The target was a bacterial carbonic anhydrase.

Target sequence: MNEIEQLLENNRKWSERTTKVTPDFFASLAKQQSPKFLWIGCSDSRVPANQIVDLPPGEVFVHRNVANLVVHTDFNCLSVLQFAVDVLKVEHVIVCGHYGCGGINAALQSEPLNLGLVDNWLGHIRDIASKHEKELSKLSGAAKSARLCEINVLEQTENVKRNAIVRNAITRGQKLKIHSWVYSLKNGLVTDLSVD

Starting nanobody, numbered sequentially along the chain: QVQLQESGGGLVQAGGSLRLSCAASGTSISYKLMGWYRQAPGKQREWVAGIAASGESYYADFVKGRFTISRDNAKNTVFLQMNSLKPEDTAVYYCNRSVSPLRPSSGPWGKGTQVTVSS

A model of the two together, with the target as the first chain:
Amino acid sequence: MNEIEQLLENNRKWSERTTKVTPDFFASLAKQQSPKFLWIGCSDSRVPANQIVDLPPGEVFVHRNVANLVVHTDFNCLSVLQFAVDVLKVEHVIVCGHYGCGGINAALQSEPLNLGLVDNWLGHIRDIASKHEKELSKLSGAAKSARLCEINVLEQTENVKRNAIVRNAITRGQKLKIHSWVYSLKNGLVTDLSVD
Amino acid sequence: QVQLQESGGGLVQAGGSLRLSCAASGTSISYKLMGWYRQAPGKQREWVAGIAASGESYYADFVKGRFTISRDNAKNTVFLQMNSLKPEDTAVYYCNRSVSPLRPSSGPWGKGTQVTVSS
């Protein structure tokens, strides 16, 4: 059995096991989705949203990109944000970065990757690093990487808050809070960066 | 109401050690980024060390391996172990939940704990 066929077999076994444990699981899931959370996270294969917060399918609306960026001109991310806020009426938007992020580490390197689009995408992170150069210059190695992961999440959270989609929802009285989280690959724990 | 109480400071000779504690009340710190800061007379408050809820820690360059930040979430407390103390480490030391360049620490601050290092 090749690797793709193994995935199909794993899926079949998972569906059978799920139905045996909870006979109406899929029927209930098919009726509608009503998530209270939008997750904006990194594409890193080690950072799956539902598993991190121990929630089943249907509970978390998910967008992922390299380094969990919220770019004002990114039609893809912003369409997800609008659908979550205006249609699904999520009550929470979570920007969740992670320590050891490949995009953060690549952006800290002096040499570009020479990949074109990826280098342009990482430019957003390099701009953030430049803006915070005074603080970051006091750090090196893993500490600098970890701090830039945190700074990036805070900057992307501000981009969410400043977006017209979010501002309009708040102005009309919709329940909506924005959260800044960083996930640790060392032990699976999340740090909340808010001061509240 | 969030409150922070620093303790463990004192007078110590150069080369000595102190262990600072920061007890938080009115909130849980178990999910929060925590930091230590210091302020010497006539100077601005400066960052010393930070620790994530996950245990990731970082230090200002002037620490040079001499200090260790740690936390005990069950006691809602953060610590700073300071070794090889120098006279230039003399300052009032504070802890805070806010350790971010985008959200400068506006408070609440505790009273701090005085560390005095004699030559």

All structures and binding effects described here were computed by a model, not measured.

The first round tested L33R in the nanobody's CDR1, and the predicted effect was neutral. Leucine had packed against the target's L193. Arginine instead formed a salt bridge with the target's E150 but also sat near its positively charged R147, so attraction and repulsion may have cancelled. The starting nanobody remained the working design.

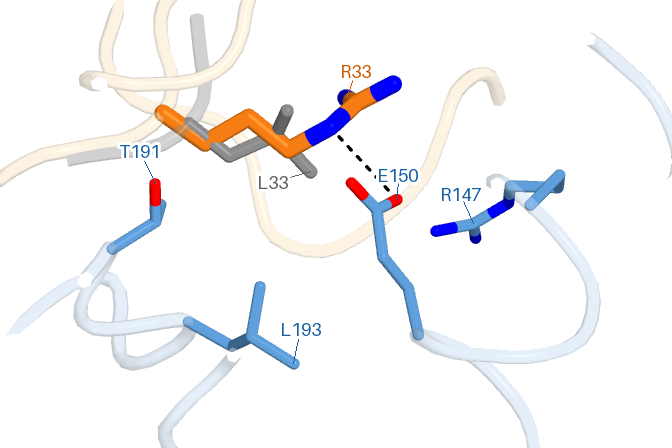
L33R, with the old side chain in gray, the new one in orange, and target residues R147, E150, T191 and L193 in blue. Here and below, any dashes link polar atoms that lie close in one sampled model; the text goes by what most predictions agree on, which may be fewer bonds.

E56V, in CDR2, also left computed binding about level and was not kept. Glutamate had rested against the target's Y99 and K186 and hydrogen-bonded to its S184. Valine cannot make that side-chain bond, but the variant could not be placed reliably, so any compensation is unknown.

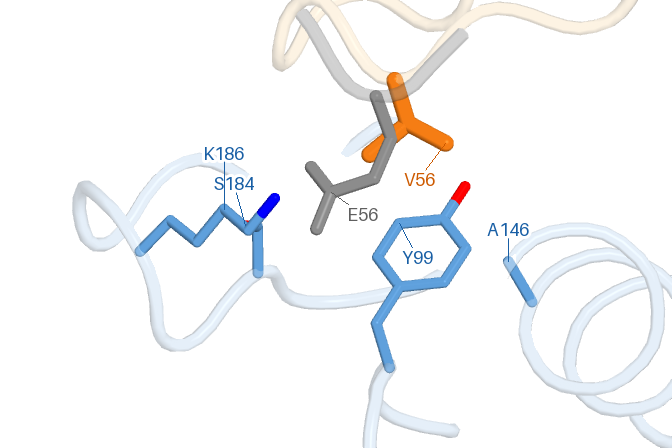
E56V beside target residues Y99, A146, S184 and K186.

Two CDR2 mutations, A52I and E56K, together scored below the working design. The small A52 had fitted against the target's Y99 and T191. Isoleucine may have crowded that spot, or lysine may have been repelled by the target's K186. With an uncertain pose, neither could be singled out.

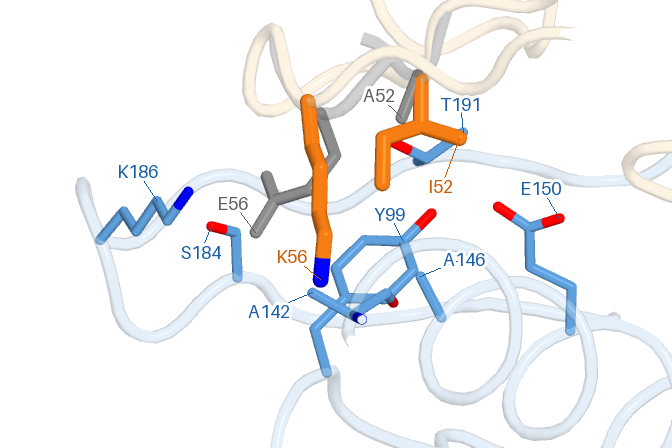
A52I and E56K laid onto the earlier design's pose, near target residues Y99, S184, K186 and T191.

A53L, also in CDR2, was predicted to be deleterious. Alanine had packed on T191, in a strand of the target, and bonded to it through its own backbone. Such a bond needs a close approach, which leucine may have obstructed, although the variant's position was unresolved.

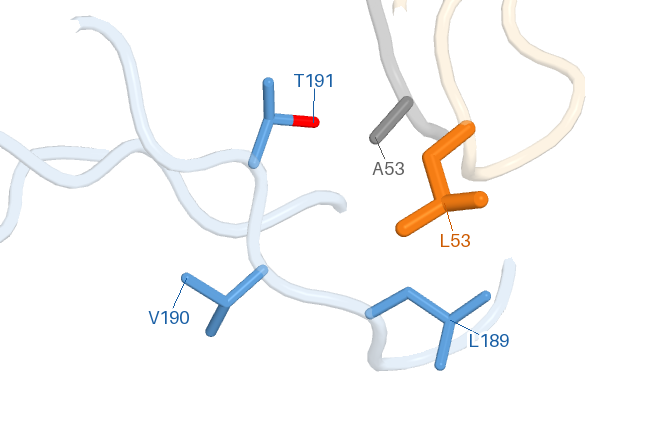
A53L next to target residues L189, V190 and T191.

The next round paired K32G in CDR1 with R97K in CDR3, and computed binding went down. K32 had made a salt bridge with the target's D192 and hydrogen bonds to S194, while R97 had bonded to the target's backbone at V195 and D196. Glycine removes one side chain, and lysine offers fewer hydrogen-bond donors than arginine. Either could have loosened the hold on the target's C-terminal end, but no dependable pose emerged.

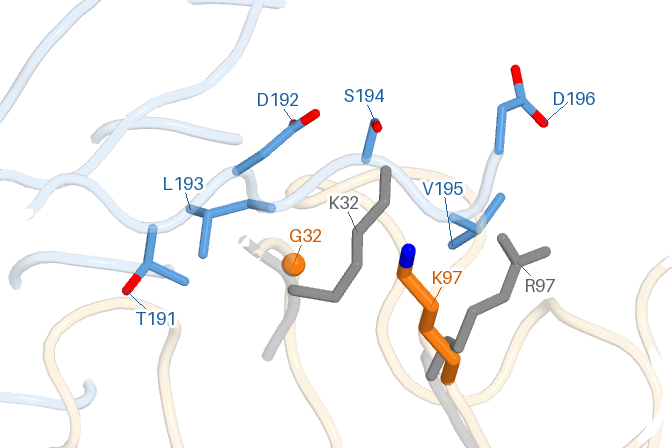
K32G and R97K placed on the earlier design's pose, with target residues D192, S194, V195 and D196.

With P101V and L102F in CDR3, the nanobody ranked lower. P101 had lain against the target's helical residues E135 and I151, and L102 against H132, L154 and E155. Both replacements are nonpolar, so altered shape or loop flexibility was a plausible cause. The pose was too uncertain to tell.

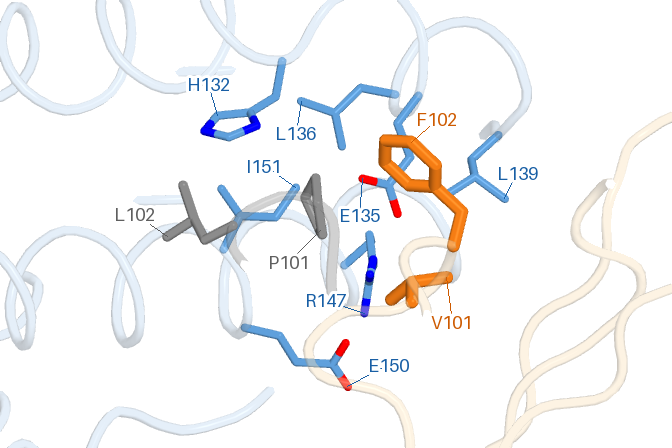
P101V and L102F overlaid on the earlier design's pose, among target residues H132, E135, E150 and I151.

For S54Y in CDR2, the predicted effect was negative. Serine had used its backbone to bond with N187 in a target loop. A large ring adds nothing to that bond and may have been hard to accommodate, though the model gave no trustworthy placement.

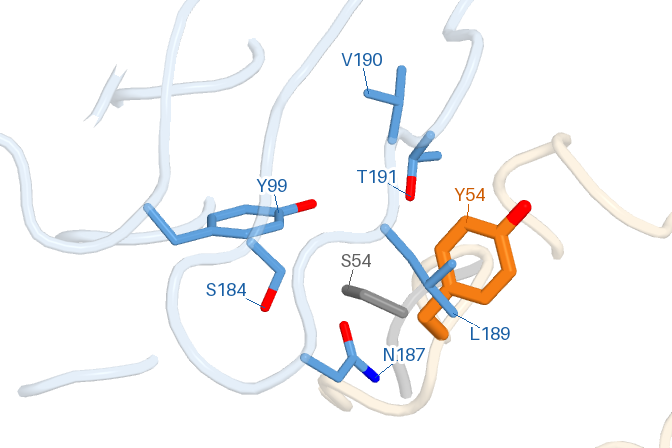
S54Y set onto the earlier design's pose, near target residues S184, N187, L189 and T191.

E56D in CDR2 and P101F in CDR3 together scored above the working design. The shorter aspartate kept the packing on the target's Y99 and the hydrogen bond to S184, but no longer lay against K186. Phenylalanine gave up proline's contacts with the target's E135 and I151 and only grazed R147 and E150. These contacts did not explain the gain, and neither mutation was tested alone. Both entered the working design.

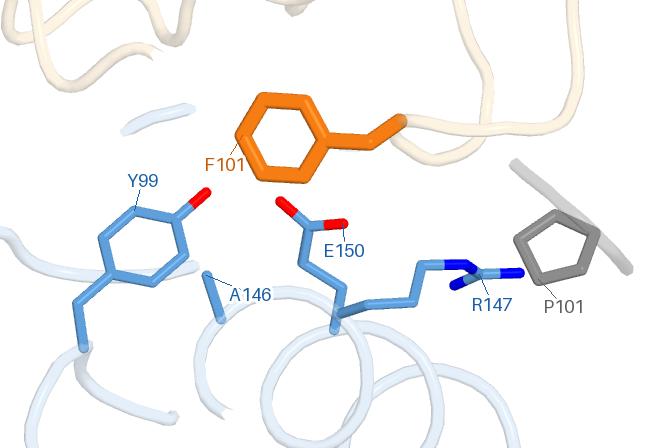
P101F with the old binder laid onto the new pose, beside target residues Y99, A146, R147 and E150.

On this background, L102Y in CDR3 lowered computed binding. Leucine now packed on the target's E135 and L139, and tyrosine touched the same residues. The contacts therefore offered no clear reason for the loss, and leucine stayed.

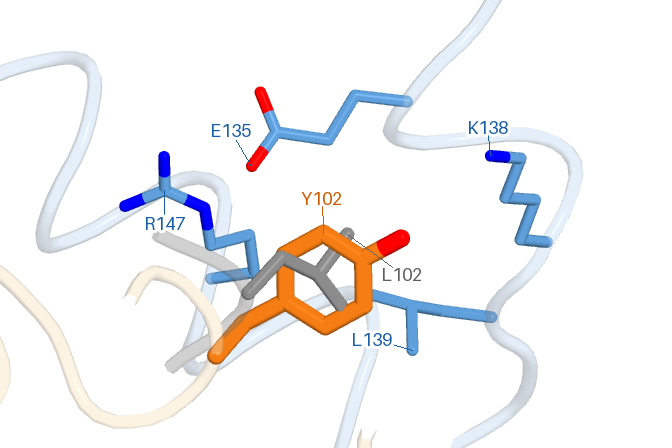
L102Y against target residues E135, K138, L139 and R147.

The CDR3 pair R97S and S100N ranked far lower. R97 had been bonded to the backbone of the target's V195, while S100 only brushed E135, R147, E150 and L154. Serine probably could not reach as arginine did, and asparagine may have crowded the target's helices. Without a settled pose or separate tests, both remained conjectures.

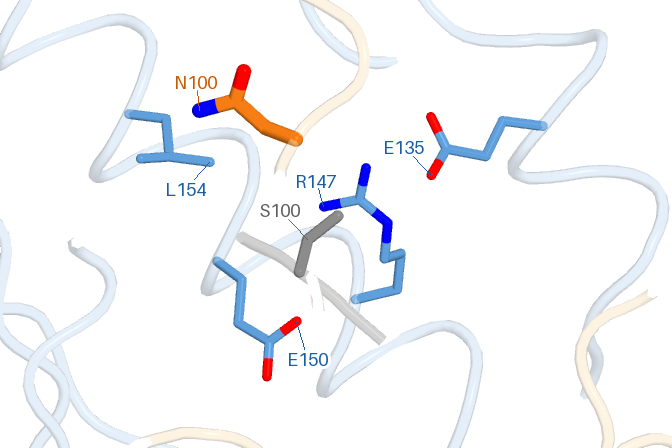
S100N laid onto the earlier design's pose, with target residues E135, R147, E150 and L154.

Y58F, in CDR2, raised computed binding sharply. Tyrosine had hydrogen-bonded to the target's Y99 and E150 in the starting design, but by now it only packed on A142, A143 and A146. Phenylalanine kept this alanine patch and added packing on the target's Y99. Removing a hydroxyl that no longer had a target partner probably let the ring settle on the nonpolar surface.

Elsewhere, the nanobody's D56 gained contact with the target's K186, its S106 met V195, and its S98 backbone bonded to R147. F58 was carried forward.

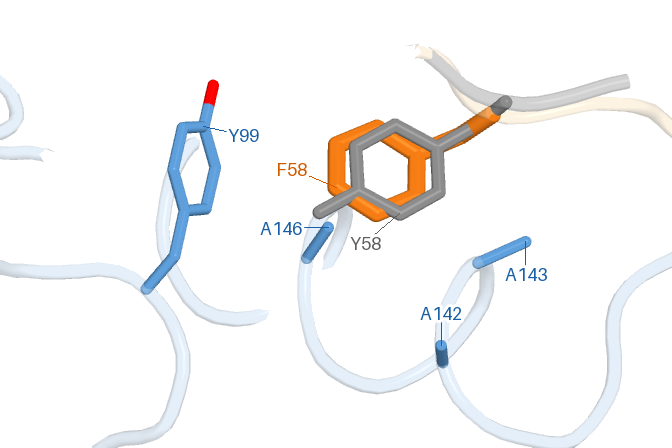
Y58F at target residues Y99, A142, A143 and A146.

L102Y was tried again in the updated working design and scored far below it. Here leucine packed on the target's I151, whereas tyrosine found no stable partner. The nanobody's L33 also lost the target's E150, and its framework residue D61 lost L139 and the backbone of S140. The larger side chain may have disturbed the fit well beyond CDR3.

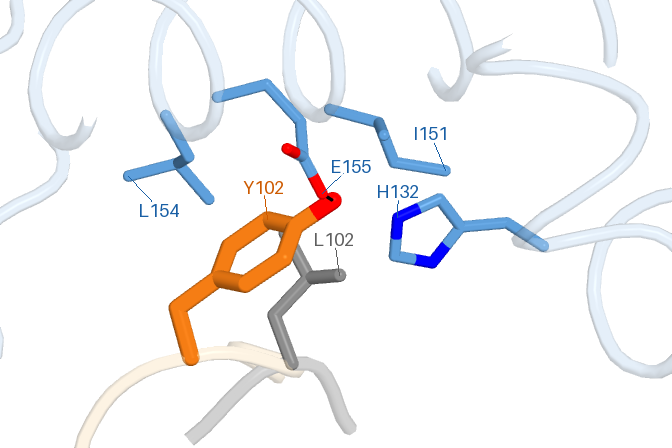
L102Y near target residues H132, I151, L154 and E155.

Combining K32R in CDR1 with F58R in CDR2 was predicted to be strongly deleterious. Lysine had engaged the target's D192 and S194, and phenylalanine had covered Y99 and the alanine patch. K32R preserves charge, while F58R puts a charge on a nonpolar surface and so seemed the likelier cause. However, the two were not separated and the pose was unreliable.

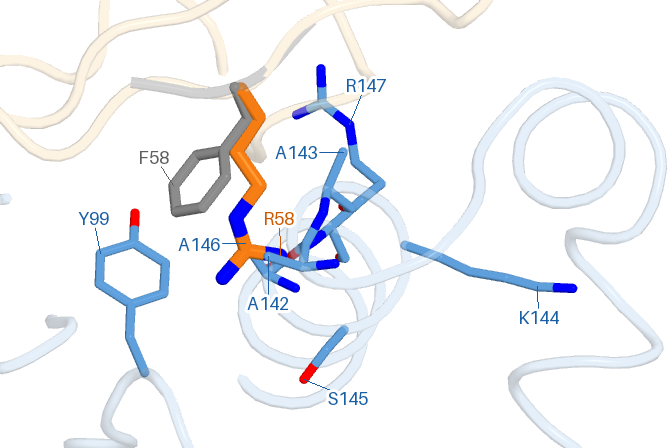
F58R overlaid on the earlier design's pose, facing target residues Y99, A142, A143 and A146.

D56N, in CDR2, ranked lower. Like aspartate, asparagine packed on the target's Y99 and K186 and bonded to S184. In CDR3, though, S98 lost its backbone bond to the target's R147, S106 left V195, and R103 moved away from the like-charged K161. Weaker attraction to K186 may have contributed, but uncharged valine had earlier matched glutamate here, so charge was at most a partial explanation.

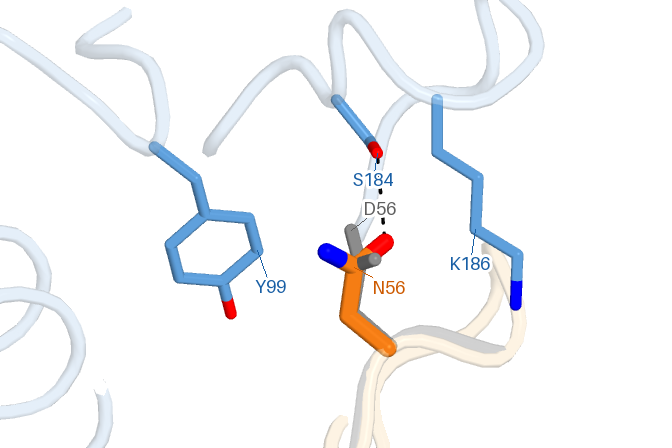
D56N beside target residues Y99, S184 and K186.

Computed binding fell steeply with L102F in CDR3. Phenylalanine packed on the target's E135 and K138 instead of I151. The nanobody also lost the contacts of L33 with the target's E150, R97 with V195, and the S98 backbone with R147. Since phenylalanine has no hydroxyl, the trouble with aromatic residues here probably involved their shape.

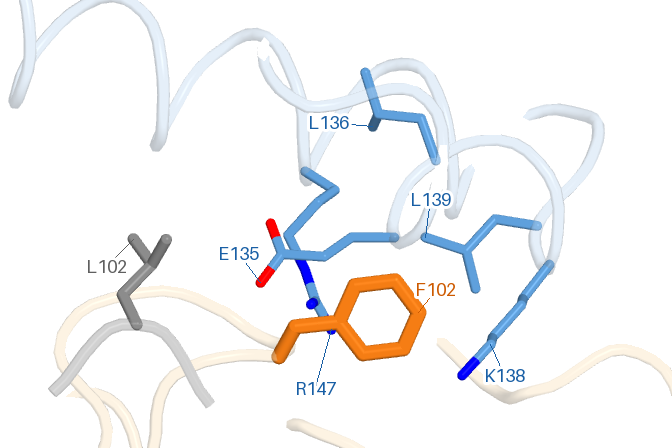
L102F with the old binder laid onto the new pose, near target residues E135, K138, L139 and R147.

L102K, at the same position, had a strongly negative predicted effect. Lysine lay against the target's E135 rather than I151, and the nanobody's R97 gained a salt bridge with D196. That gain did not offset the losses, which included L33 on the target's E150, S98 on R147 and S106 on V195. Leucine's compact, branched, nonpolar side chain seemed to support the loop better than either a ring or a long charged chain.

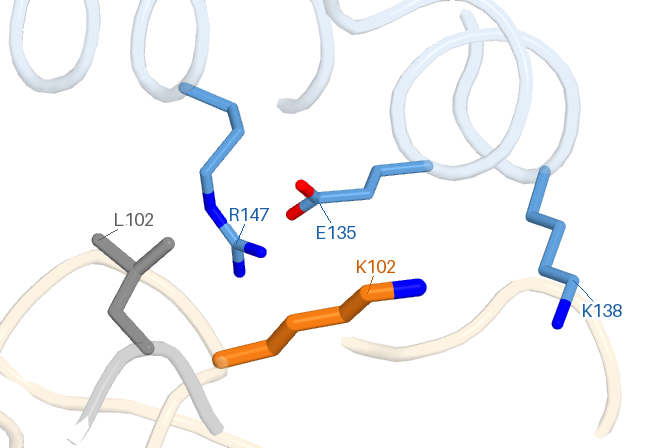
L102K with the old binder laid onto the new pose, beside target residues E135, K138 and R147.

A53G in CDR2 together with L102Y in CDR3 scored far below the working design. Glycine kept the backbone bond to the target's T191 but lost alanine's packing, and tyrosine traded I151 for packing and a hydrogen bond at E135. The nanobody's L33 and S54 gained contacts with the target's L189–T191 strand, while L33, W47 and D56 lost E150, L139 and K186, respectively. L102Y alone had already caused a large predicted loss, so the effect of A53G was unclear.

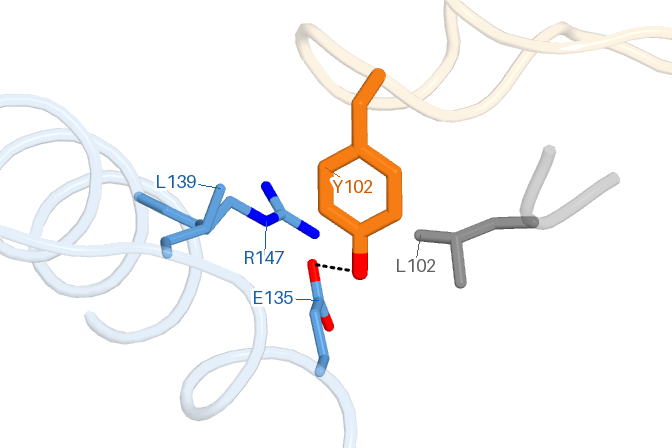
L102Y with the old binder laid onto the new pose, near target residues E135, L139 and R147.

S98G, in CDR3, was predicted to be beneficial. Serine had bonded to the target's R147 through both backbone and side chain, and glycine kept only the backbone bond. Meanwhile, the nanobody's K32 gained packing on the target's D192, L33 formed a backbone-to-backbone bond with D192, and R103 packed on V195. Glycine's small size and flexibility may have allowed a closer fit that outweighed the lost bond. The mutation was kept.

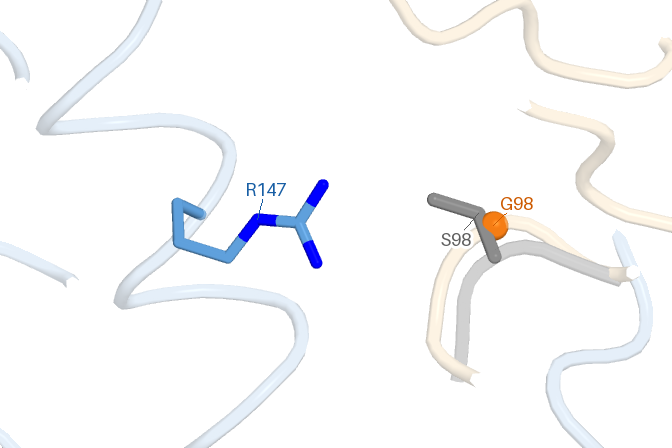
S98G next to target residue R147.

The best design overall carried E56D, Y58F, S98G and P101F. Its predicted binding ranked far higher than that of the start, and its interface was modelled with confidence.

Final sequence: QVQLQESGGGLVQAGGSLRLSCAASGTSISYKLMGWYRQAPGKQREWVAGIAASGDSFYADFVKGRFTISRDNAKNTVFLQMNSLKPEDTAVYYCNRGVSFLRPSSGPWGKGTQVTVSS

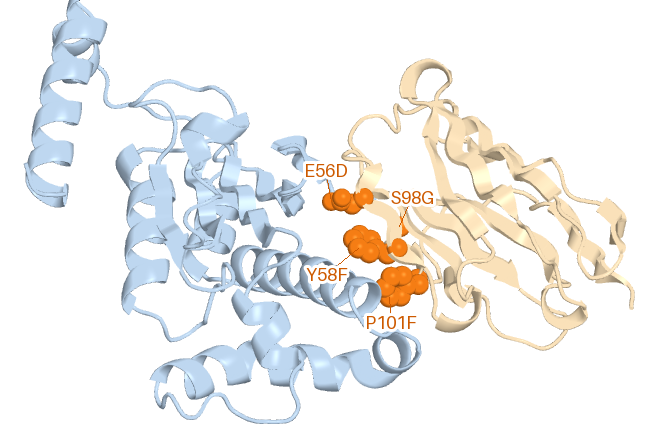
The whole final complex, with the target in pale blue, the nanobody in pale orange, and side chains that differ from the start as orange spheres.

For this target, the predictions favor a nonpolar ring at nanobody position 58, covering the target's Y99, A142, A143 and A146. Phenylalanine there gave the largest isolated gain. They also favor aspartate at 56, bonded to the target's S184 and K186, and small residues at 52 to 54, where the nanobody's backbone meets T191 and N187. In CDR1, the best design held the target's D192 through K32 and the backbones of Y31 and L33. Its framework residues W47 and D61 both lay against the target's L139.

In CDR3, the predictions favor glycine at 98, with its backbone bonded to the target's R147, and retaining arginine at 97 against V195. F101 packed on the target's E135 and R147, although its own contribution was never isolated. Leucine was preferred at 102 over every replacement tried, despite having no steady target contact in the final model.

The predictions argue against aromatic residues or lysine at 102, bulky residues at 53 and 54, and asparagine at 56. Arginine at 58 and replacements of K32 or R97 also look risky, though they were tested only in paired mutations. Across these rounds, an added salt bridge or hydrogen bond did not ensure better computed binding, and the two isolated gains each came from trimming a side chain.